Refining a helical minibinder against a ferritin-like domain protein

The target is a ferritin-like domain-containing protein from Alphaproteobacteria: MKTRTLDDLFPDLLRDVWYAGRKILKALPEMACGAQSADLKAAFEKHRDDTEIHVERLQQVFDIPGKTCPAIEGIPDEGEEVPEAFKESPALDAGLVAAAQAVAHYEISRYGSLRNWAKTLGQGEIAEILQTTLDEEEKTDDALTALADRSINRAVLKAA

The starting binder has 63 residues: GKSAGEKVLELAIAILEAMLKDEERMMDALDEDDDDGDDARETVEARRANMQAALDFIRSLLS

This is the structural model for those sequences.
């Protein structure tokens, strides 16, 4: 029956999203440093702060207080500073927005599925925690979409 | 050497590739012979397609 398979998968899938969040946390400072637009830089810095909270929420979901920390391999020192802004390039910001939106869409879809599965498994408190993160990722995606539209939409007609 | 911008885009690629790997693991875990878990499989396939599209775009910037 499908319920047994979901019971086995759910903890692993939560852990997968937690690992993804940790990888995002490693990348966001470098993406913020590389971003050319001040607005995009600020969006990445906010997304980093939010992702830190999202990762902490996931640790609470599958760890009890006092258990070992998640198996965090030392995040490599991101001691390589991204050099000061390279003098181009709208292409860099476009690529970074595309990556960040794809990440946000992945998280929205995954948290949505996990929230639904938590409900199916009778785990309402976990479902509420996942919903909070889902709502925050939707706001991140909205912010990134507005930035992408603004940079593309500079000369685009609308109600002309 | 790669430029700093190229390094940042390659970091973005690495994150997307890691997430695609997670989706492949999820697809493998979904039982194909279940009676109609089609929605779960369709959702995973949509996420993979979105991630692949972003990867293709970013890789084109590095060509």
């Amino acid at each position: 029956m499908k319920t047994r398979t979901l019971d086995d998968l759910f903890p692993d899938l939560l852990r997968d999203v937690w690992y993804a969040g940790r990888k995002i946390l490693k990348a966001l400072p470098e993406m913020a440093c590389g971003a050319q637009s001040a607005d995009l830089k600020a969006a990445f810095e906010k997304h980093r702060d939010d992702t830190e909270i999202h990762v902490e929420r996931l640790q609470q979901v599958f760890d009890i207080p006092g258990k070992t920390c998640p198996a965090i391999e030392g995040i490599p020192d991101e001691g390589e500073e991204v050099p000061e802004a390279f003098k181009e390039s709208p292409a860099l910001d476009a690529g970074l927005v595309a990556a960040a939106q794809a990440v946000a869409h992945y998280e929205i879809s995954r948290y949505g599925s996990l929230r639904n599965w938590a409900k199916t498994l009778g785990q309402g408190e976990i479902a509420e925690i996942l919903q909070t993160t889902l709502d925050e990722e939707e706001k991140t995606d909205d912010a990134l979409t507005a930035l992408a539209d603004r940079s593309i939409n500079r000369a685009v007609l609308k109600a002309a | 050497g790669k430029s700093a911008g190229e390094k940042v885009l390659e970091l973005a690629i690495a994150i997307l590739e890691a997430m695609l790997k997670d989706e492949e693991r999820m697809m493998d875990a979904l039982d194909e012979d279940d009676d109609d878990g089609d929605d779960a499989r369709e959702t995973v396939e949509a996420r993979r397609a979105n991630m692949q599209a972003a990867l293709d775009f970013i890789r084109s910037l590095l060509s």

The site is mostly helical. Target Leu92, Gly95, Leu96, Ala98, Ala99 and Val103 form a nonpolar surface leading to Tyr106, Ser109 and Arg110. Alongside runs a stretch from Leu13 to Gly34 that includes the charged Asp16, Lys23 and Glu30, and a loop carrying Pro83 lies at one end. The binder lays its first helix along this site, with its second helix beside it. Every structure and binding outcome here comes from computation, not measurement. Each round makes substitutions in the current lead, initially the starting binder, and is compared with it.

The first round tries R47K, which is predicted to bind far worse. Arg47, on the binder's second helix, lies against target Tyr106, Ser109 and Arg110 and hydrogen-bonds to Ser109. With lysine, the model cannot place the binder reliably. Since the charge is unchanged, arginine's flat guanidinium group and its hydrogen bonding probably matter, even beside the target's own positive Arg110.

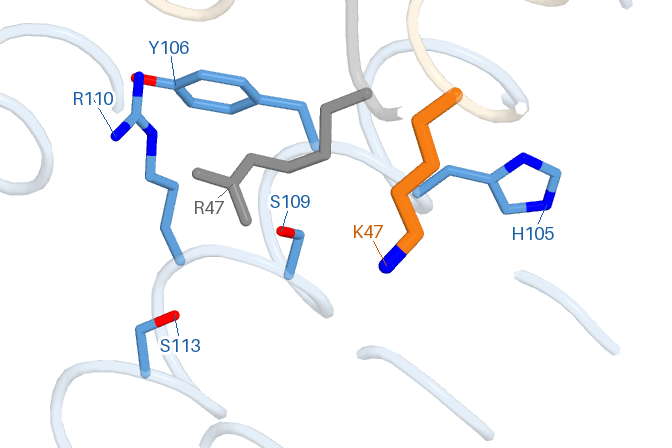
R47K near target Tyr106, Ser109 and Arg110, with the old side chain in gray, the new one in orange and target residues in blue. Each close-up shows one of several predicted models, with close polar atoms joined by dashes; some don't hold up in repeat predictions, and the text doesn't count them.

V8Y+A29E, both in the first helix, is predicted to bind better and becomes the current lead. Binder Val8 touches target Met31, Val82 and Leu96, whereas the longer tyrosine reaches Glu30, Cys33 and Gly34. A ring can lie close to the backbone at a glycine, which may help. Binder Glu29 gives up alanine's contact with target Leu9 and sits near the like-charged Asp16. That looks unfavorable, but neither substitution is tested alone.

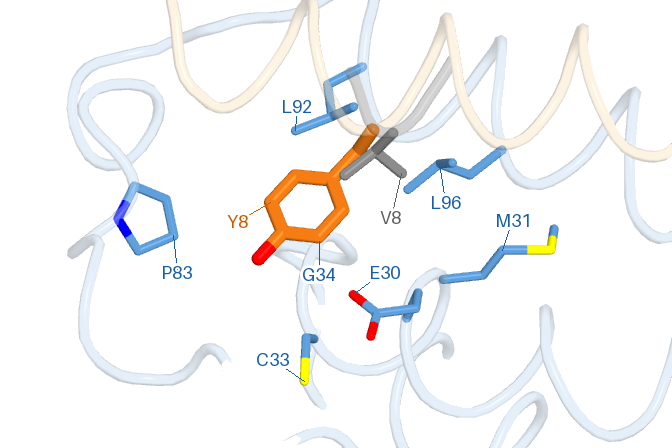
V8Y beside target Glu30, Met31, Cys33, Gly34 and Leu96.

Next comes I15L, also predicted to bind better, and it is carried forward. In the middle of the first helix, isoleucine touches target Lys23 and Ala27, and leucine adds Ile24. Binder Ala4, Leu11 and Met19 gain contacts too, although Arg25 loses its salt bridge to target Asp16. Leucine branches farther from the backbone and suits helices well, so it may seat this one more snugly.

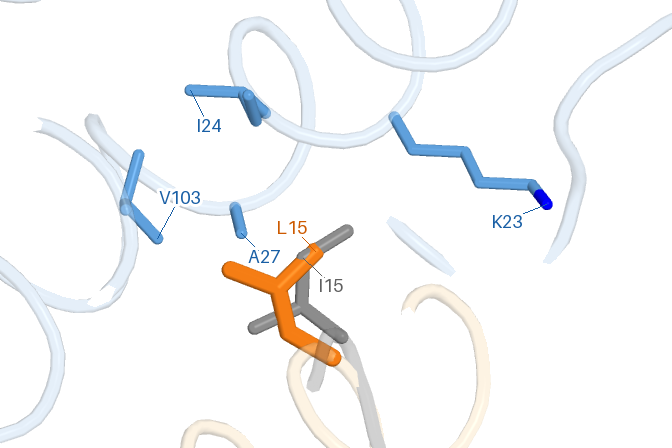
I15L among target Lys23, Ile24, Ala27 and Val103.

Predicted binding improves with M26F+T43S, and both enter the current lead. Binder Met26, late in the first helix, touches target Leu13. Phenylalanine keeps that contact and adds Arg110, whose positive group can pair favorably with an aromatic ring, while binder Glu23 loses its salt bridge to that arginine. Position 43, on the second helix, only grazes target Ser109 as either threonine or serine. The ring is the more plausible contributor, though the pair cannot be separated.

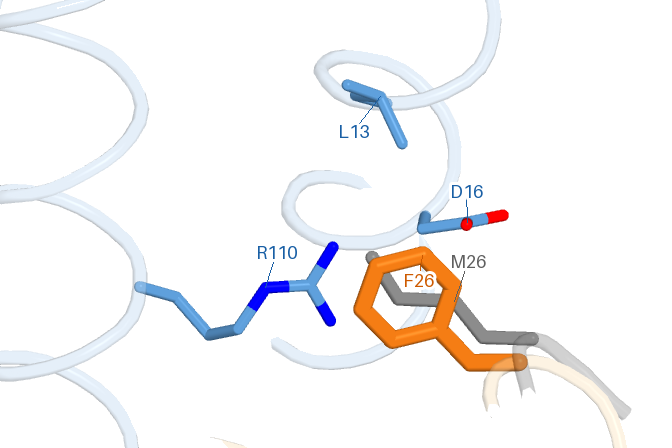
M26F with target Leu13, Asp16 and Arg110.

G5Q leaves predicted binding about the same and is not kept. Near the start of the first helix, Gly5 hardly meets the target. Glutamine reaches target Phe86, Ser89 and Leu92 and hydrogen-bonds to Ser89, while binder Leu9 loses touch with target Leu96. The gain and loss may cancel, or a hydrogen bond at this edge may be worth little.

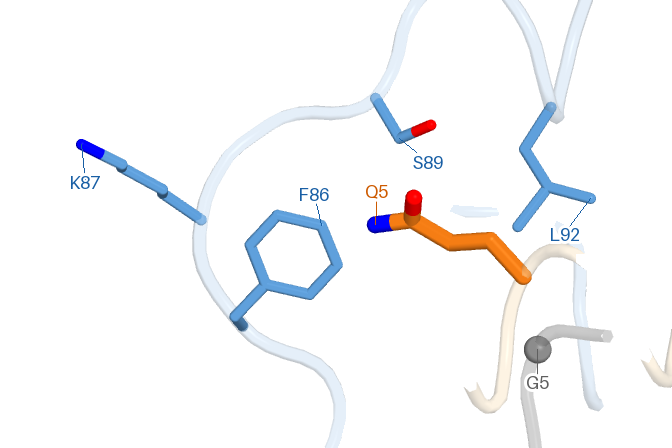
G5Q near target Phe86, Ser89 and Leu92.

With E6Y+I58Y, the binder is predicted to bind far worse, and no dependable binding mode emerges. Binder Glu6 normally rests against target Phe86, and Ile58, on the second helix, covers Gly95 and Ala99. Such small target residues let a helix approach closely, so a tyrosine at 58 may wedge the chains apart. The substitution at 6 could also be responsible.

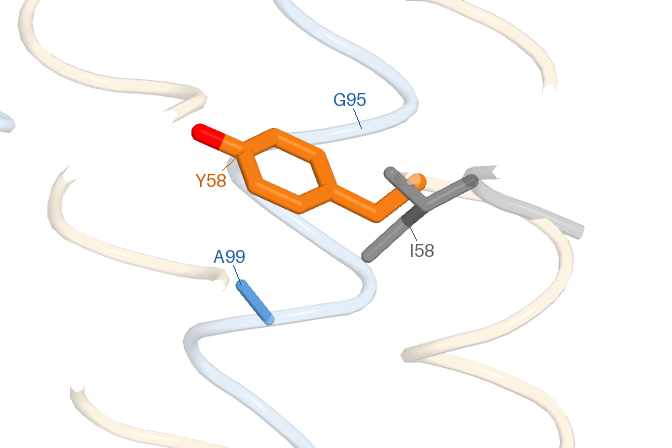
I58Y opposite target Gly95 and Ala99.

The round with G5Q+V44A yields essentially no predicted change, and the current lead stands. Binder Gln5 again hydrogen-bonds to target Ser89 and touches Leu92, and again the contact between binder Leu9 and target Leu96 disappears. Position 44, on the second helix, makes no consistent target contact as valine or alanine, which fits its lack of effect.

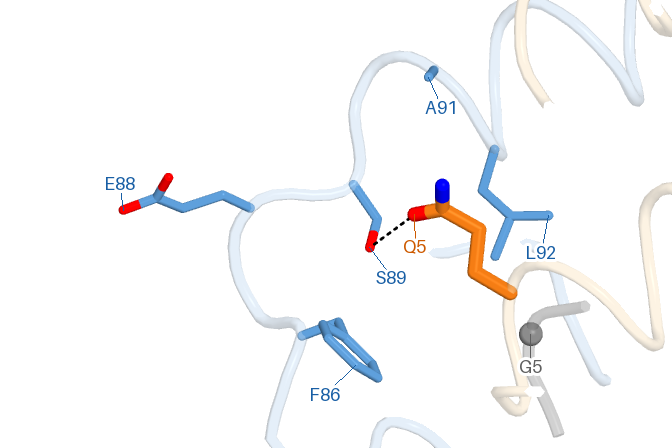
G5Q with target Phe86, Ser89 and Leu92.

Y8A+M19L is predicted to bind about as well as the current lead and is set aside. Binder Ala8 gives up the tyrosine's contacts with target Glu30, Cys33, Gly34 and Val82 and touches Leu96 instead. Midway along the first helix, Leu19 keeps methionine's contact with target Tyr106 but trades Ile24 and Val103 for Ala20. Binder Leu15 picks up Val103, and Phe57 gains Gly95. This repacking may compensate for the missing ring.

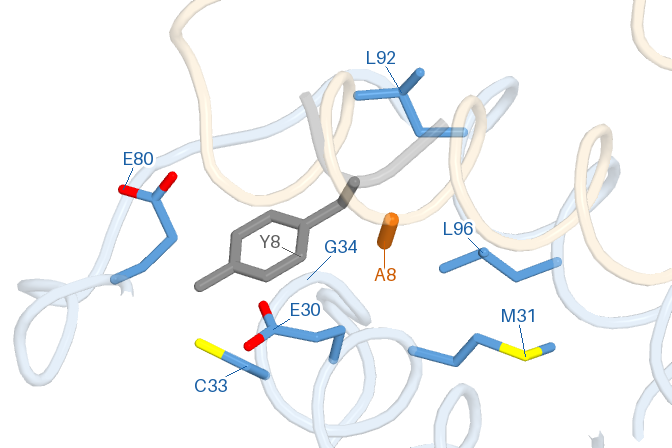
Y8A near target Glu30, Cys33, Gly34 and Leu96.

For L15R+A54K, the prediction is much worse binding. The binder shifts, and Arg15 meets target Tyr106 instead of Lys23, Ile24 and Ala27. On the second helix, Ala54 only brushes target Ala98 and Ala102, while Lys54 presses against Ala98. Binder Leu9 and Leu11 lose contacts as well. Both substitutions bring long, charged side chains to largely nonpolar surfaces, and either could displace the binder.

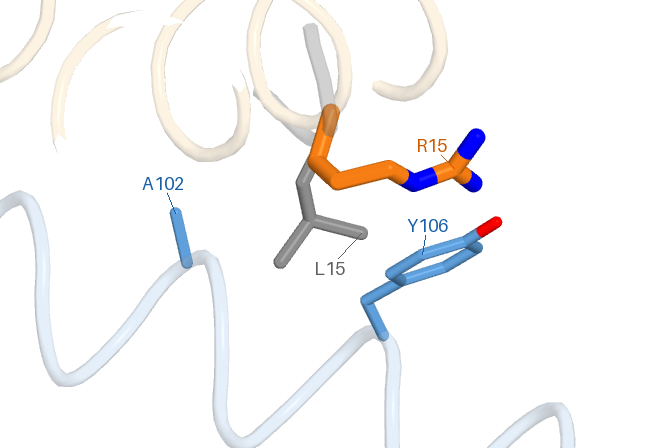
L15R with target Ala102 and Tyr106, the old binder superimposed on the new pose.

E23Y is predicted to bind far worse. Binder Glu23, on the first helix, lies against target Tyr106, and tyrosine extends to Ser109 as well. The binder shifts, and its Arg47 loses both the Tyr106 contact and the hydrogen bond to Ser109. The ring seems to compete for the space that Arg47 needs, so a local gain comes at a neighbor's expense.

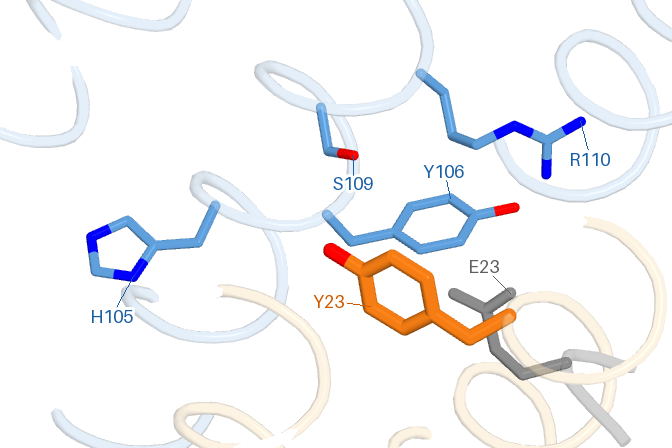
E23Y near target Tyr106, Ser109 and Arg110.

At the same position, E23N makes little difference to predicted binding and is not adopted. Asparagine keeps the contact with target Tyr106, and binder Arg25 regains its salt bridge to target Asp16. The negative charge at 23 thus appears dispensable, which suggests that bulk is the trouble with tyrosine.

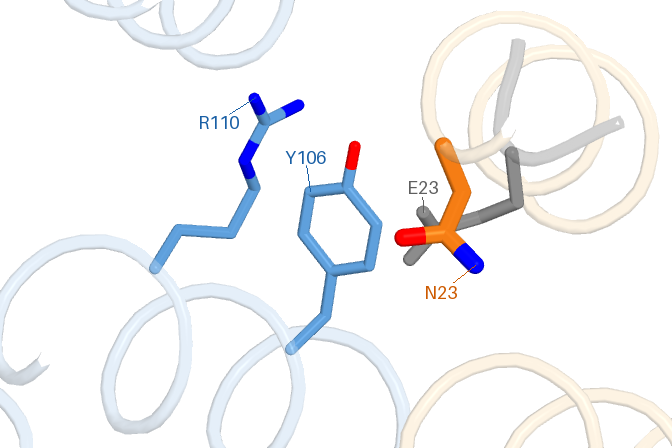
E23N beside target Tyr106 and Arg110.

M19L alone is predicted to bind on a par with the current lead, which keeps its methionine. As before, binder Leu19 touches target Ala20 and Tyr106, leaving Ile24 and Val103, and binder Leu15 takes up Val103. Neighboring hydrophobic residues apparently can share this surface in more than one way.

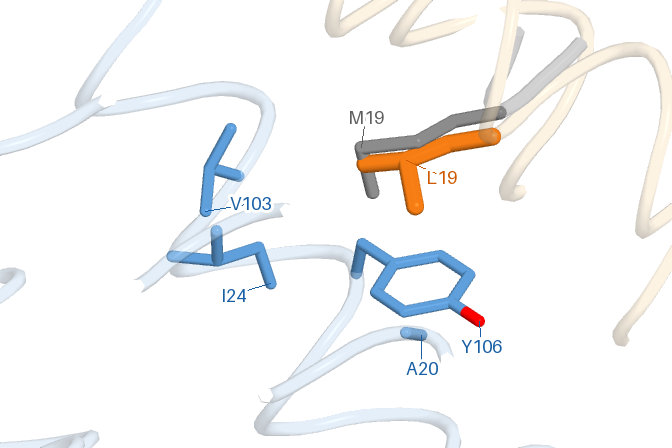
M19L among target Ala20, Ile24, Val103 and Tyr106.

The pair K7L+L16E is predicted to bind far worse, with no reliable placement on the target. It removes the salt bridge from binder Lys7 to target Glu80 and puts a carboxylate where binder Leu16 covers target Ala99. Burying a charge without a partner is costly, so L16E is a likely cause, but the lost salt bridge may contribute.

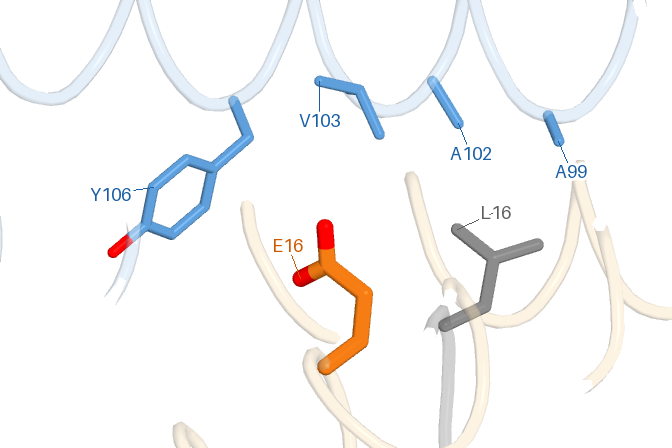
L16E near target Ala99, Ala102, Val103 and Tyr106, the variant superimposed on the earlier design's pose.

Predicted binding falls sharply with L9I+A54Q, and the binder adopts a different pose. Its Leu9 spans target Leu92, Gly95 and Leu96, of which isoleucine retains only Leu96. Binder Gln54 touches target Ala102 and hydrogen-bonds to His105, but in the rearranged complex. Both variants that enlarge Ala54 move the binder, hinting at limited room there, though each carries another substitution.

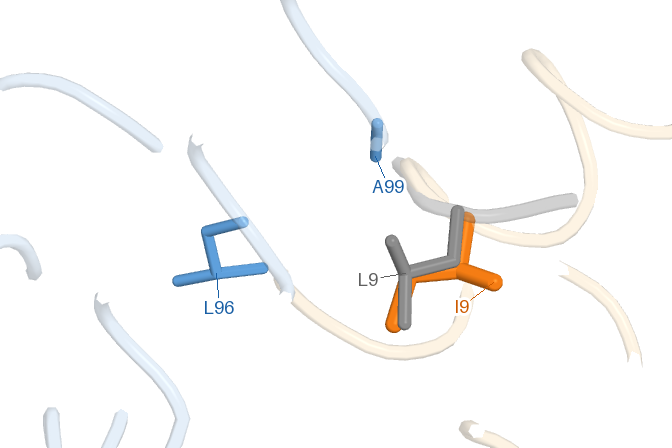
L9I with target Leu96 and Ala99, the old binder superimposed on the new pose.

A4P is about neutral for predicted binding and is left out. Binder Ala4 touches target Glu80, and proline touches Pro83 in the same loop. Proline is often tolerated in a helix's first turn, and here it seems merely to exchange one peripheral contact for another.

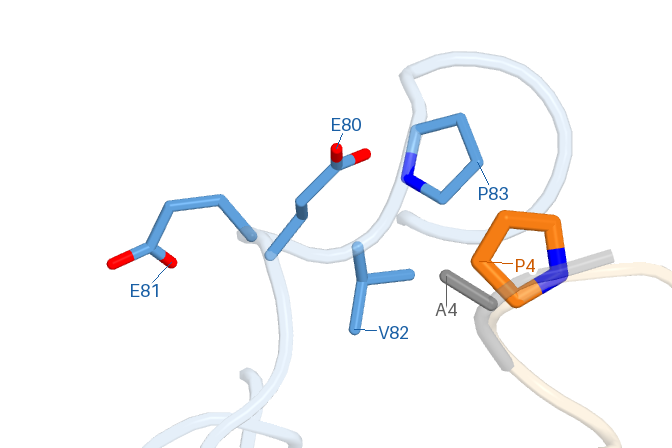
A4P beside the target loop from Glu80 to Pro83.

With A18S, predicted binding is much the same, so alanine stays. Both residues lie against target Lys23 from the first helix, and serine adds a hydrogen bond to it. That bond probably does little more than replace the ones both groups would make with water.

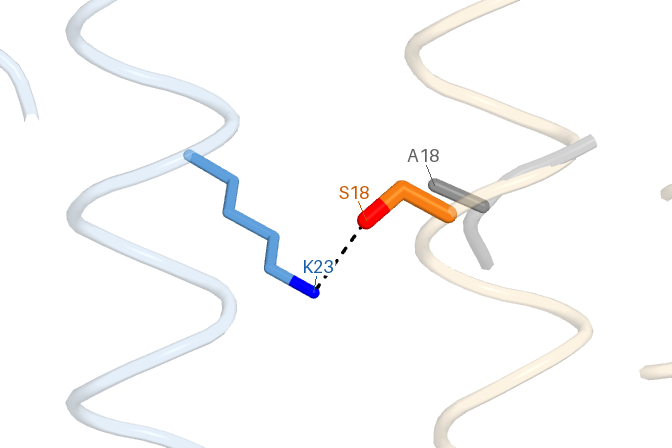
A18S next to target Lys23.

Y8F is predicted to bind worse and is not kept. Phenylalanine touches the same target Glu30, Cys33, Gly34 and Val82 as tyrosine. Elsewhere, binder Leu11 loses target Ala27, and binder Glu23 regains its salt bridge to target Arg110. The contacts do not clearly explain the decline. Tyrosine's hydroxyl may help when a ring sits here, but it cannot be essential, given that alanine is tolerated alongside M19L.

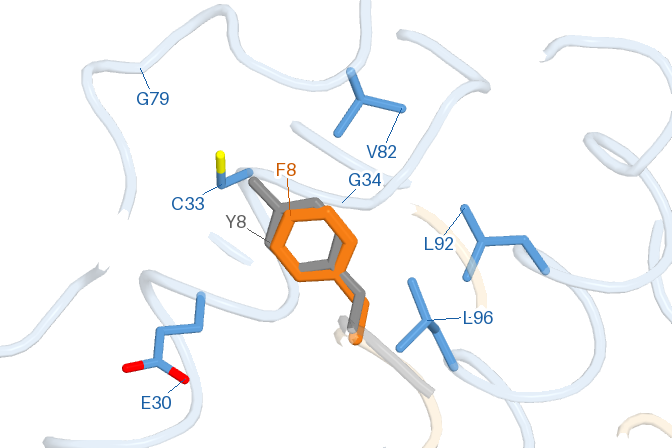
Y8F near target Glu30, Cys33, Gly34 and Val82.

The best design overall carries V8Y+I15L+M26F+A29E+T43S. It has a confidently modelled interface and is predicted to bind far better than the starting binder: GKSAGEKYLELAIALLEAMLKDEERFMDELDEDDDDGDDARESVEARRANMQAALDFIRSLLS

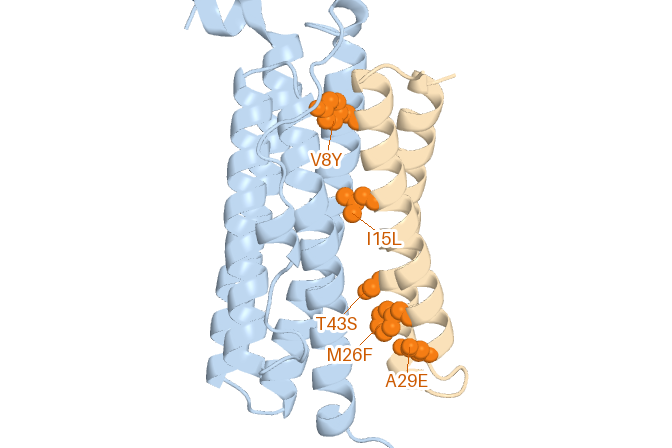
The final complex, with the target in pale blue, the binder in pale orange and side chains that differ from the start as orange spheres.

Against this target, the predictions favor a closely fitted hydrophobic core. Binder Leu9, Leu16, Phe57 and Ile58 cover the target surface from Leu92 to Ala99, leucine at 15 does better than isoleucine against Ile24 and Ala27, and methionine or leucine at 19 meets Tyr106. On either side, they favor the designs with Tyr8 over target Cys33 and Gly34, where tyrosine outperforms phenylalanine, and with Phe26 against target Leu13 and Arg110. Binder position 47 calls for arginine to engage target Tyr106 and Ser109, with a modest polar residue at 23 leaving it room.

The predictions disfavor lysine at binder position 47 and tyrosine at 23. Less certainly, because the evidence comes from paired substitutions, they argue against charges at 15 and 16, isoleucine at 9, and larger side chains at 54 and 58. Extra hydrogen bonds from binder positions 5 and 18 bring no predicted gain.